How does a binder grip a surface that offers so much bare backbone? This site, on a PhiE125 gp8 family phage protein from Desulfovibrionaceae, combines a helical face dotted with alanine and glycine and a short strand flanked by glycine-containing loops.

The target sequence is MISIRCIRPATAEPVTLEHVKTHCRVDGSQDDALLMGLISAARQQAEGLIGRVVCESLWDVVVDGGITGPYTFPLSPCTELTEVRVEGNRVDTSRYTFTPSGVSVNERPMLATVTPGSDFPRGNVCMTVKAGWPEVPAPITQWMLVRIGTMYEQREAYAVGHVIGEMPRTFVDALLDPFIIPGGI

The starting minibinder, 91 residues long, is SNEEVYERVKEVIREQLKEVLEKYKGKIKMLIIVNFLRKGETNQLRIFVLLFPEEPGLDLEEIAEEIVSKIKKGLTEEIKGYRVSVIPILN

Computed backbone of the complex, before any changes:
């Protein structure tokens, strides 16, 4: 069994409220709460579409029974394996090899791996990783801005009980295509 | 077509939330975003529920659980061929 838990979320969204207000030509602060909700929705939509974590955050990945061969992390991009514990005991970094995800648009591998050495301890393993981009690629933030602008244009339907609809796939949605991992999170 | 499914999705959501909207009238605002995804052979229907409190002291998590449960049940029953996810965003 594998369990995955975010233990330290990102401290900021990949676009600022002020940048969004400029993009949407919003004056004043009366819509700040709405725009903050739309930013969160757009980020989560992008994450769903690409199957990856967008904003750099800290995660625990627990594998019941441990690992005996190369293990591929189900989060991407994984840029750092900060700690490995087996049955609660810290494992020295000399006893495993971590191969991080690439973070540039065309950089590979998209998925990170950890390979235990021959003397790696047996038992339940907890692996603490940084996942998400340290600097979010411009195509993702640009996609978010366009998506937020479209949802904001429909905001008058957002009153209690109103539904803003799914947008047809657009040329902008193709901005995410290079980042898609099938079967991602 | 996606437009036909989308219109049906809106009808189901409105039906499922009728009592909730009356119960919380003047206490919350709600925005619902419908997102269609195709992942391999599987069609996914993702519903984002943005909740905004209009008064202090509300347990938004408990309200969200009620809303999520009603929407997921209704869509699973009425909209065939989709894996349904309902995701609350509490503000």
């Amino acid at each position: 069994m594998i369990s995955i838990r975010c233990i330290r979320p990102a401290t900021a969204e990949p676009v600022t409220l002020e940048h969004v207000k400029t993009h949407c030509r919003v004056d004043g602060s009366q819509d700040d709460a709405l725009l903050m909700g739309l930013i969160s929705a757009a980020r989560q939509q992008a994450e769903g579409l690409i199957g990856r974590v967008v904003c750099e955050s800290l995660w625990d990945v627990v594998v019941d029974g441990g690992i005996t061969g190369p293990y591929t992390f189900p989060l991407s991009p994984c840029t750092e394996l900060t700690e490995v514990r087996v049955e609660g005991n810290r494992v020295d970094t000399s006893r495993y090899t971590f191969t991080p995800s690439g973070v540039s648009v065309n950089e590979r591998p998209m998925l990170a791996t950890v390979t235990p050495g021959s003397d790696f301890p047996r038992g339940n393993v907890c692996m603490t990783v940084k996942a998400g981009w340290p600097e979010v690629p411009a195509p993702i933030t640009q996609w978010m801005l366009v998506r937020i602008g479209t949802m904001y244009e429909q905001r008058e339907a957002y009153a209690v009980g109103h539904v803003i609809g799914e947008m047809p796939r657009t040329f902008v949605d193709a901005l995410l295509d290079p980042f898609i991992i099938p079967g991602g999170i | 077509s996606n437009e036909e499914v989308y219109e049906r999705v809106k009808e189901v959501i409105r039906e499922q939330l009728k009592e909730v909207l009356e119960k919380y009238k003047g206490k919350i605002k709600m925005l619902i975003i419908v997102n269609f995804l195709r992942k391999g052979e599987t069609n996914q229907l993702r519903i984002f529920v943005l909740l905004f409190p209009e008064e202090p002291g509300l347990d938004l998590e408990e309200i969200a659980e009620e809303i999520v449960s009603k929407i997921k049940k209704g869509l699973t029953e009425e909209i065939k061929g989709y894996r349904v996810s309902v995701i609350p965003i509490l503000n």

Every structure and outcome here reflects how a prediction model sees the interface, and none is a laboratory measurement. Each mutant is made from, and compared with, the best design so far, called the parent sequence. Mutations are always in the binder.

Problem: V34 pairs with the backbone of target I164 and E166, and I89 rests on target S40 and A41. What does V34T/I89K do?

Solution: The mutant is less likely to bind, by the model, and is dropped. No reliable pose emerges, but burying a charged lysine against the target helix is a plausible cost.

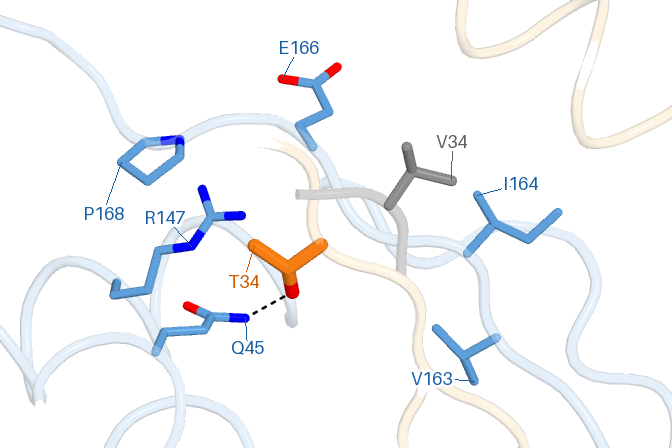
V34T is shown near target I164 and E166, with the old side chain gray, the new one orange and target residues blue. Each close-up shows one of several predicted models, with close polar atoms joined by dashes; the discussion ignores those that don't recur across predictions.

Problem: Y6 hydrogen-bonds to the backbone of target G165, while F52 covers target A33, L34 and Y158. How does Y6L/F52L fare?

Solution: It is computed to be favorable and becomes the parent sequence. L6 touches G165 without the hydrogen bond, and L52 keeps A33 and L34. Binder L37 now meets target G48, and binder N91 bonds to the A33 backbone, so smaller side chains may let the whole binder settle better.

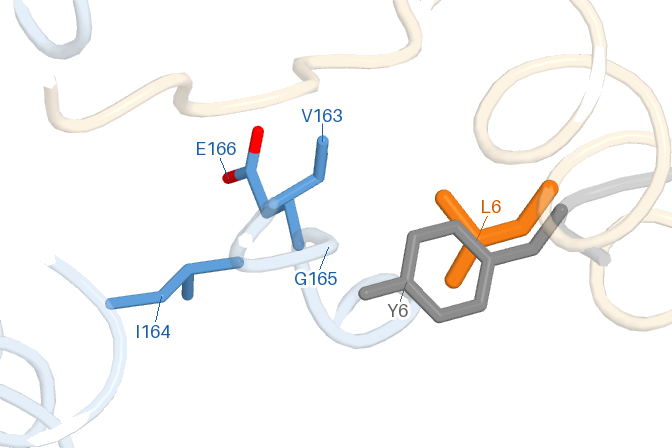
Y6L is shown beside target I164, G165 and E166.

Problem: L31 lies against target Y158 and I164, and F36 grazes target E166. What follows from L31R/F36E?

Solution: Binding becomes far less likely, by the model, which cannot place the mutant with confidence. Arginine probably suits the nonpolar patch poorly, and glutamate may repel E166.

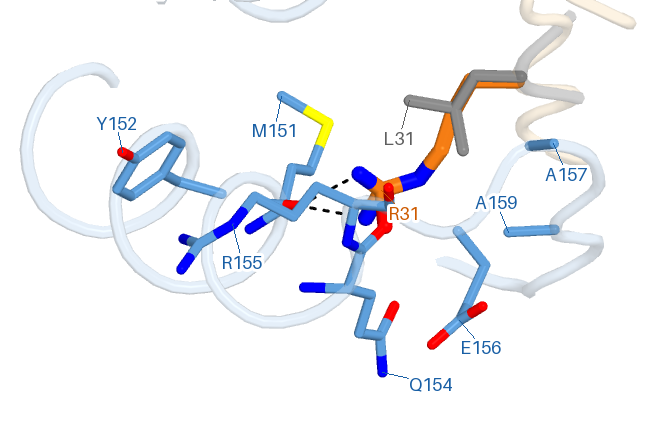
L31R is shown with target M151, R155 and E156.

Problem: K10 touches target V163, L31 target Y158 and I164, and F48 target Q44 and Q45. What is the effect of K10L/L31F/F48L?

Solution: Predicted binding is about the same, so the parent sequence stays. L10 keeps V163, F31 meets target L34, R155 and Y158, and L48 moves to target A41, while binder L21 loses target G161. These positions seem to tolerate nonpolar substitutes, although gains and losses could be cancelling.

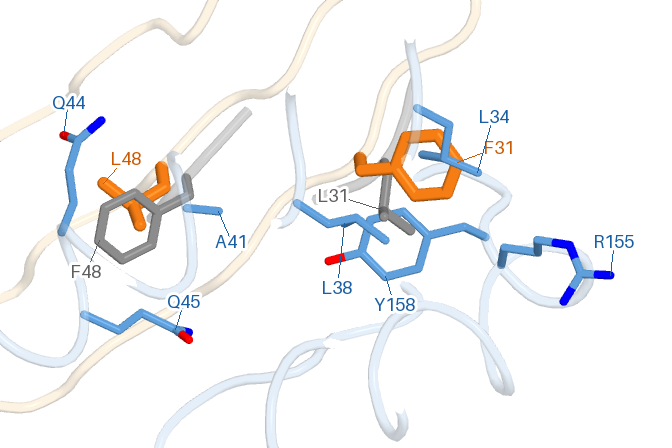
L31F and F48L are shown among target L34, A41, Q45 and Y158.

Problem: L21 contacts target V160 and G161, K29 leans on target Y158, and N35 hydrogen-bonds to target E166. How does L21K/K29A/N35V compare?

Solution: The combination is computed to be strongly unfavorable and gives no trustworthy pose. Adding charge beside V160 or shortening the side chain at Y158 could hurt, but neither can be separated from N35V.

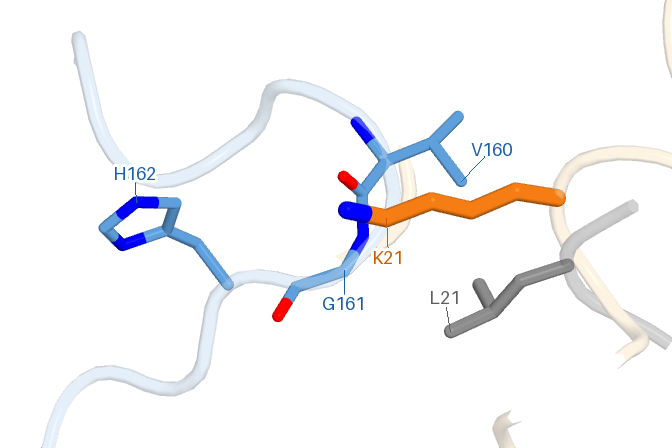
L21K, laid onto the parent's pose, is shown near target V160, G161 and H162.

Problem: I33 sits against target M151, and I87 only brushes target Q44. What happens with I33G/I87V?

Solution: By the model, this mutant is much less likely to bind, and its placement is uncertain. Glycine is the likelier cause, since it removes a hydrophobic side chain and loosens the strand that pairs with the target.

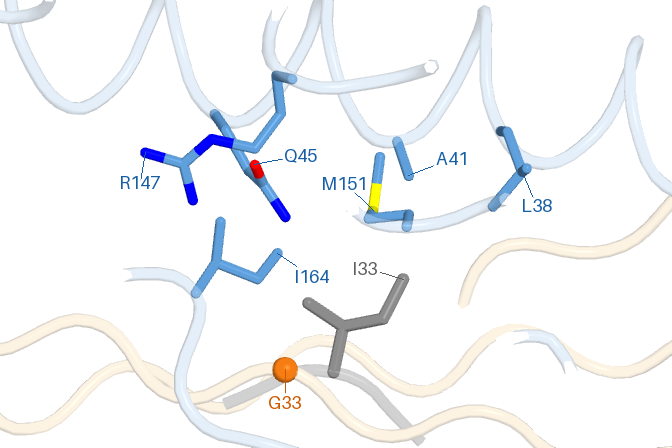
I33G is shown with target L38, M151 and I164.

Problem: K29 meets target Y158, L52 meets target A33 and L34, and I87 skims target Q44. Where does K29T/L52I/I87V lead?

Solution: The change is computed to be unfavorable. I52 and V87 keep the earlier contacts, whereas T29 leaves Y158 and scarcely reaches target V160. Threonine may be too short to replace lysine's chain of methylenes against the ring.

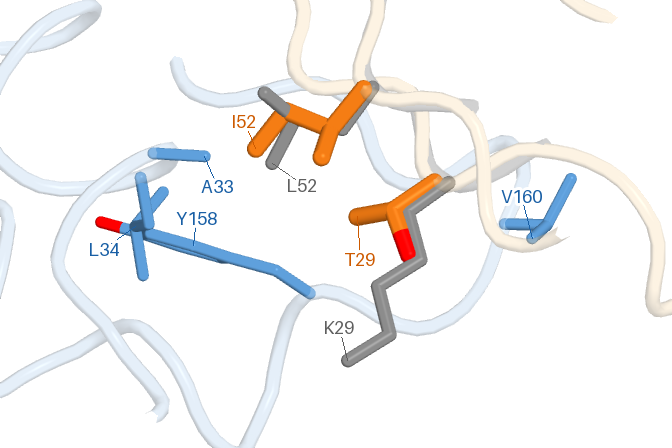
L52I and K29T are shown with target A33, L34, Y158 and V160.

Problem: K10 rests on target V163, V34 pairs with target I164 and E166, and N91 bonds to the backbone of target A33. What comes of K10Y/V34N/N91Y?

Solution: The model finds binding far less likely and offers no dependable pose. Asparagine favors strands less than valine does, which may disturb the pairing, though either tyrosine could contribute.

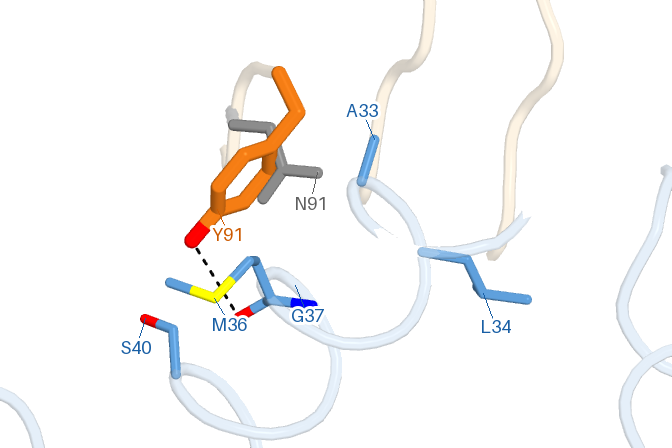
N91Y is shown near target A33, M36 and G37.

Problem: K39 has no lasting contact with the target, and L50 lies over target G37. What does K39R/L50I change?

Solution: This mutant is more likely to bind, by the model, and is carried forward. R39 hydrogen-bonds to the backbone of target L49 and I185 and lies against G184 and I185. I50 adds target L38, and binder L52 reaches target Y158. Arginine's several hydrogen-bond donors and isoleucine's branching may both improve the fit.

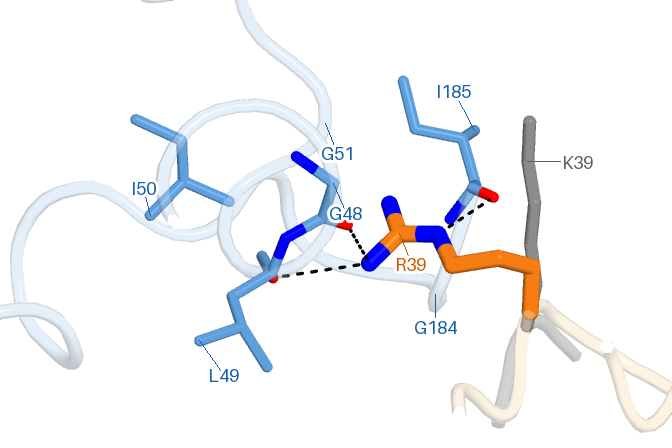
K39R is shown with target L49, G184 and I185.

Problem: M30 makes a backbone hydrogen bond with target G161, and L52 touches target A33, L34 and Y158. How does M30T/L52F turn out?

Solution: It is computed to be highly unfavorable, with no credible pose to explain why. Phenylalanine is accommodated at 52 in the starting design, so threonine, or crowding beside the binder's new I50, may be involved.

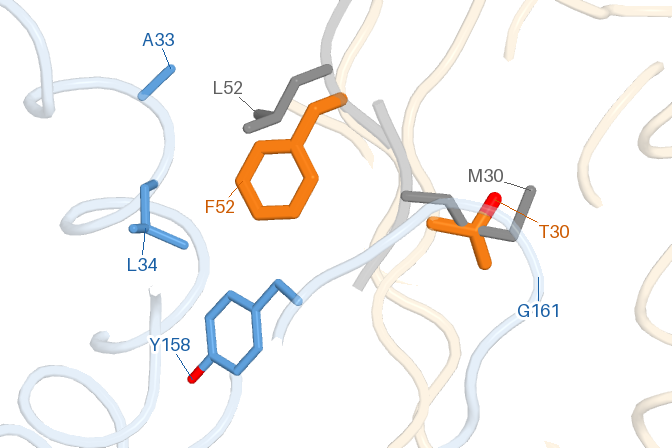
L52F and M30T are shown with target A33, L34, Y158 and G161.

Problem: K10 contacts target V163, V34 pairs with target I164 and E166, and R39 bonds to target L49 and I185. What about K10Y/V34I/R39Y?

Solution: The mutant is much less likely to bind, by the model. Y10 and Y39 bond to the backbone of target G165 and G48, respectively, but arginine's contacts vanish and I34 lacks the E166 pairing. Binder K29 loses target Y158, and binder R46 its bond to target Q44. The new hydrogen bonds apparently cannot repay these losses.

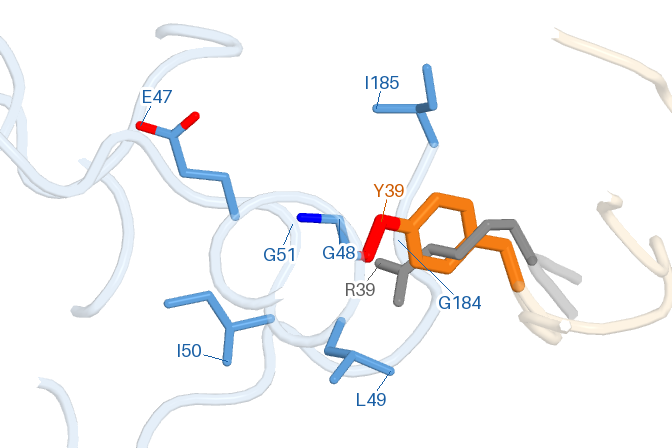
R39Y is shown near target G48, L49 and I185.

Problem: V34 pairs with the target backbone, N35 touches target Q45 and bonds to E166, and I50 covers target G37 and L38. How is V34I/N35Y/I50Q judged?

Solution: The computed result is very unfavorable, and the pose is unresolved. A polar glutamine over G37 and L38 may be costly, and V34I again appears in a rejected mutant.

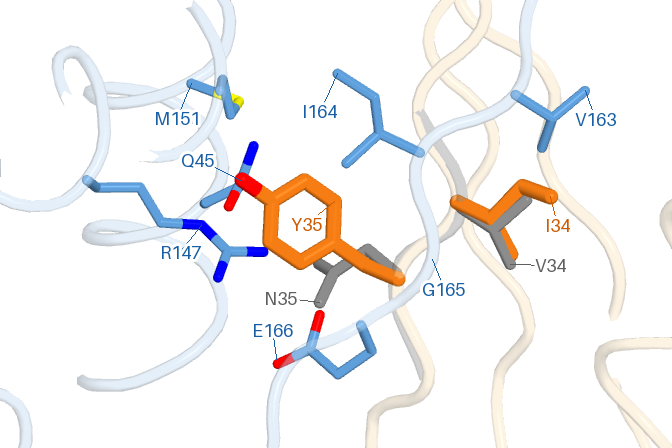
V34I and N35Y, laid onto the parent's pose, are shown near target Q45, I164 and E166.

Problem: M30 pairs with target G161, N35 contacts target Q45 and E166, and R46 bonds to the backbone of target Q44. What does M30L/N35F/R46Q bring?

Solution: Binding is more likely, by the model, and this becomes the parent sequence. L30 keeps the backbone bond, and F35 lies across target Q45 and L49. Q46 has no stable target contact, and binder R39 loses its bond to L49. The surface buried by phenylalanine may outweigh the lost hydrogen bonds, though its share is not isolated.

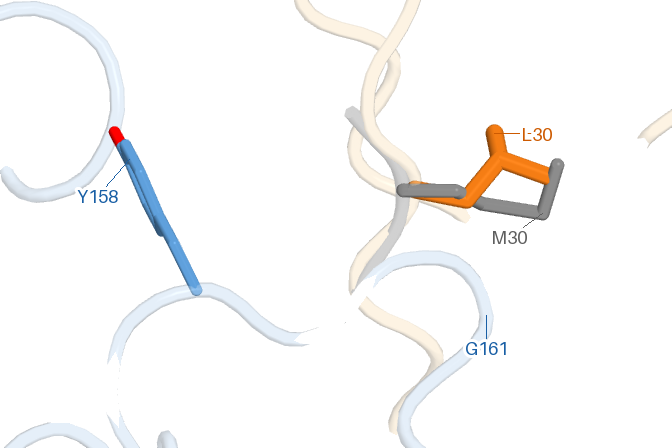
M30L is shown with target Y158 and G161.

Problem: L6 touches target G165, and F35 spans target Q45 and L49. What is the result of L6Y/F35V?

Solution: The pair is computed to be strongly unfavorable. Y6 regains its hydrogen bond to G165, but V35 reaches only Q45, and binder F48 loses target A41. Valine seems too small to cover this patch, and tyrosine may alter how the binder sits.

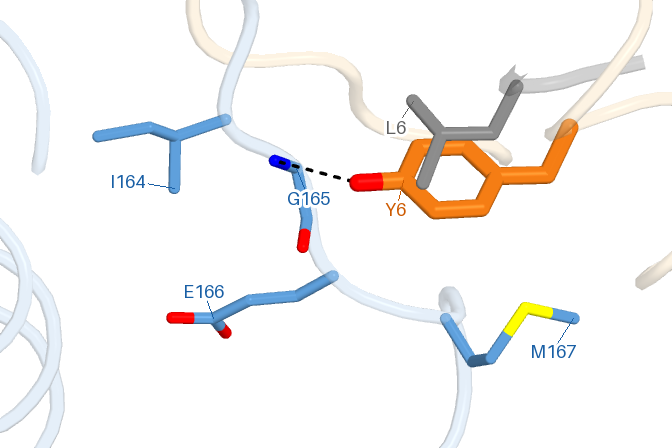
L6Y is shown beside target G165 and E166.

Problem: F48 lies on target A41, Q44 and Q45, and I89 on target G37, S40 and A41. How does F48Y/I89K do?

Solution: It is far less likely to bind, by the model, and no convincing complex is predicted. Both mutations bring polar groups to a closely covered helical face, where shedding water is probably expensive. Both mutants carrying I89K lose ground, though neither tests it alone.

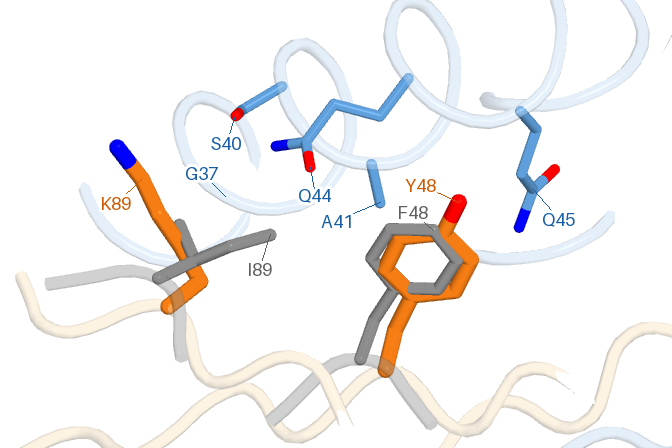
I89K and F48Y are shown against target G37, S40, A41, Q44 and Q45.

Problem: L30 pairs with target G161, while R39 now bonds to the backbone of target G48 and touches I185. What does L30M/R39K do?

Solution: This double reversion is computed to be very unfavorable. The binder shifts, M30 only grazes target V160, G161 and H162, and K39 has no lasting partner. Binder R14 gains a salt bridge to target E156, L31 a backbone bond to target H162, and I32 a contact with target L34. However, K29 leaves target Y158, and L31 stops packing against target H162 and I164. Losing anchors at both ends of the binder strand may explain the shift.

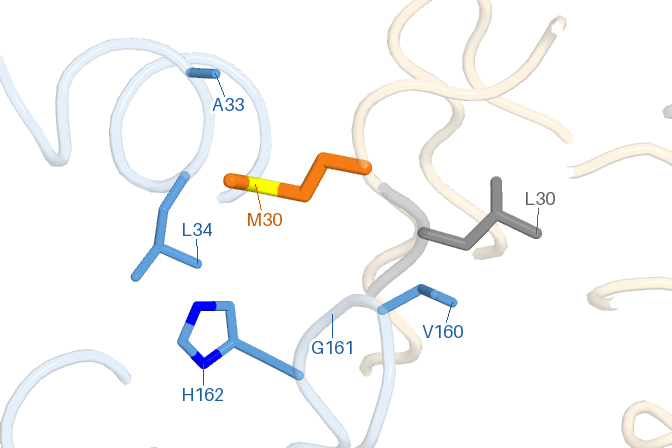
L30M is shown near target V160, G161 and H162.

The best design carries Y6L/M30L/N35F/K39R/R46Q/L50I/F52L. It is far more likely to bind than the starting design, by the model, and its interface is predicted with confidence.

Its sequence is SNEEVLERVKEVIREQLKEVLEKYKGKIKLLIIVFFLRRGETNQLQIFVILLPEEPGLDLEEIAEEIVSKIKKGLTEEIKGYRVSVIPILN

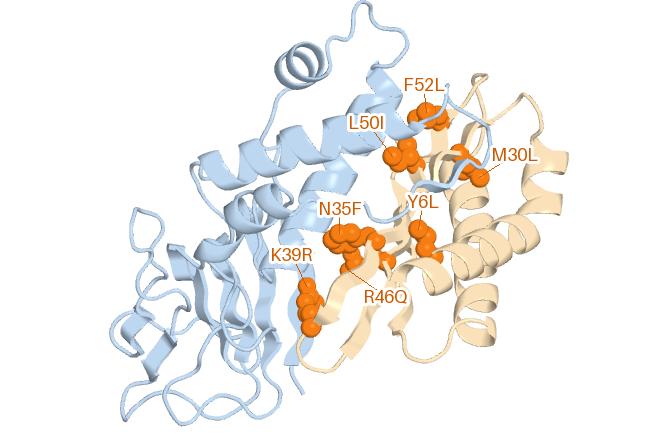
The final complex is shown with the target pale blue, the binder pale orange and the side chains that differ from the start as orange spheres.

The predictions favor a binder strand whose positions 30, 32, 34 and 36 make backbone hydrogen bonds with target G161, H162, I164 and E166. Along it they favor valine at 34 and hydrophobic side chains at 31 against target L34 and I164, at 33 against M151, and at 35 and 37 against L49, with phenylalanine at 35. Long side chains suit the ends, with K29 on target Y158 and R39 reaching target G48 and I185. From the binder's helix, L6, K10 and L21 cover target G165, V163 and G161.

Over the target helix from A33 to Q45, the predictions favor nonpolar binder residues: F48, I50, L52 and I89. Because mutations come in groups, the warnings are tentative: avoid charge at 21, 31, 36 and 89, glycine at 33, polar residues at 34 and 50, and side-chain hydrogen bonds gained at the expense of packing or backbone pairing.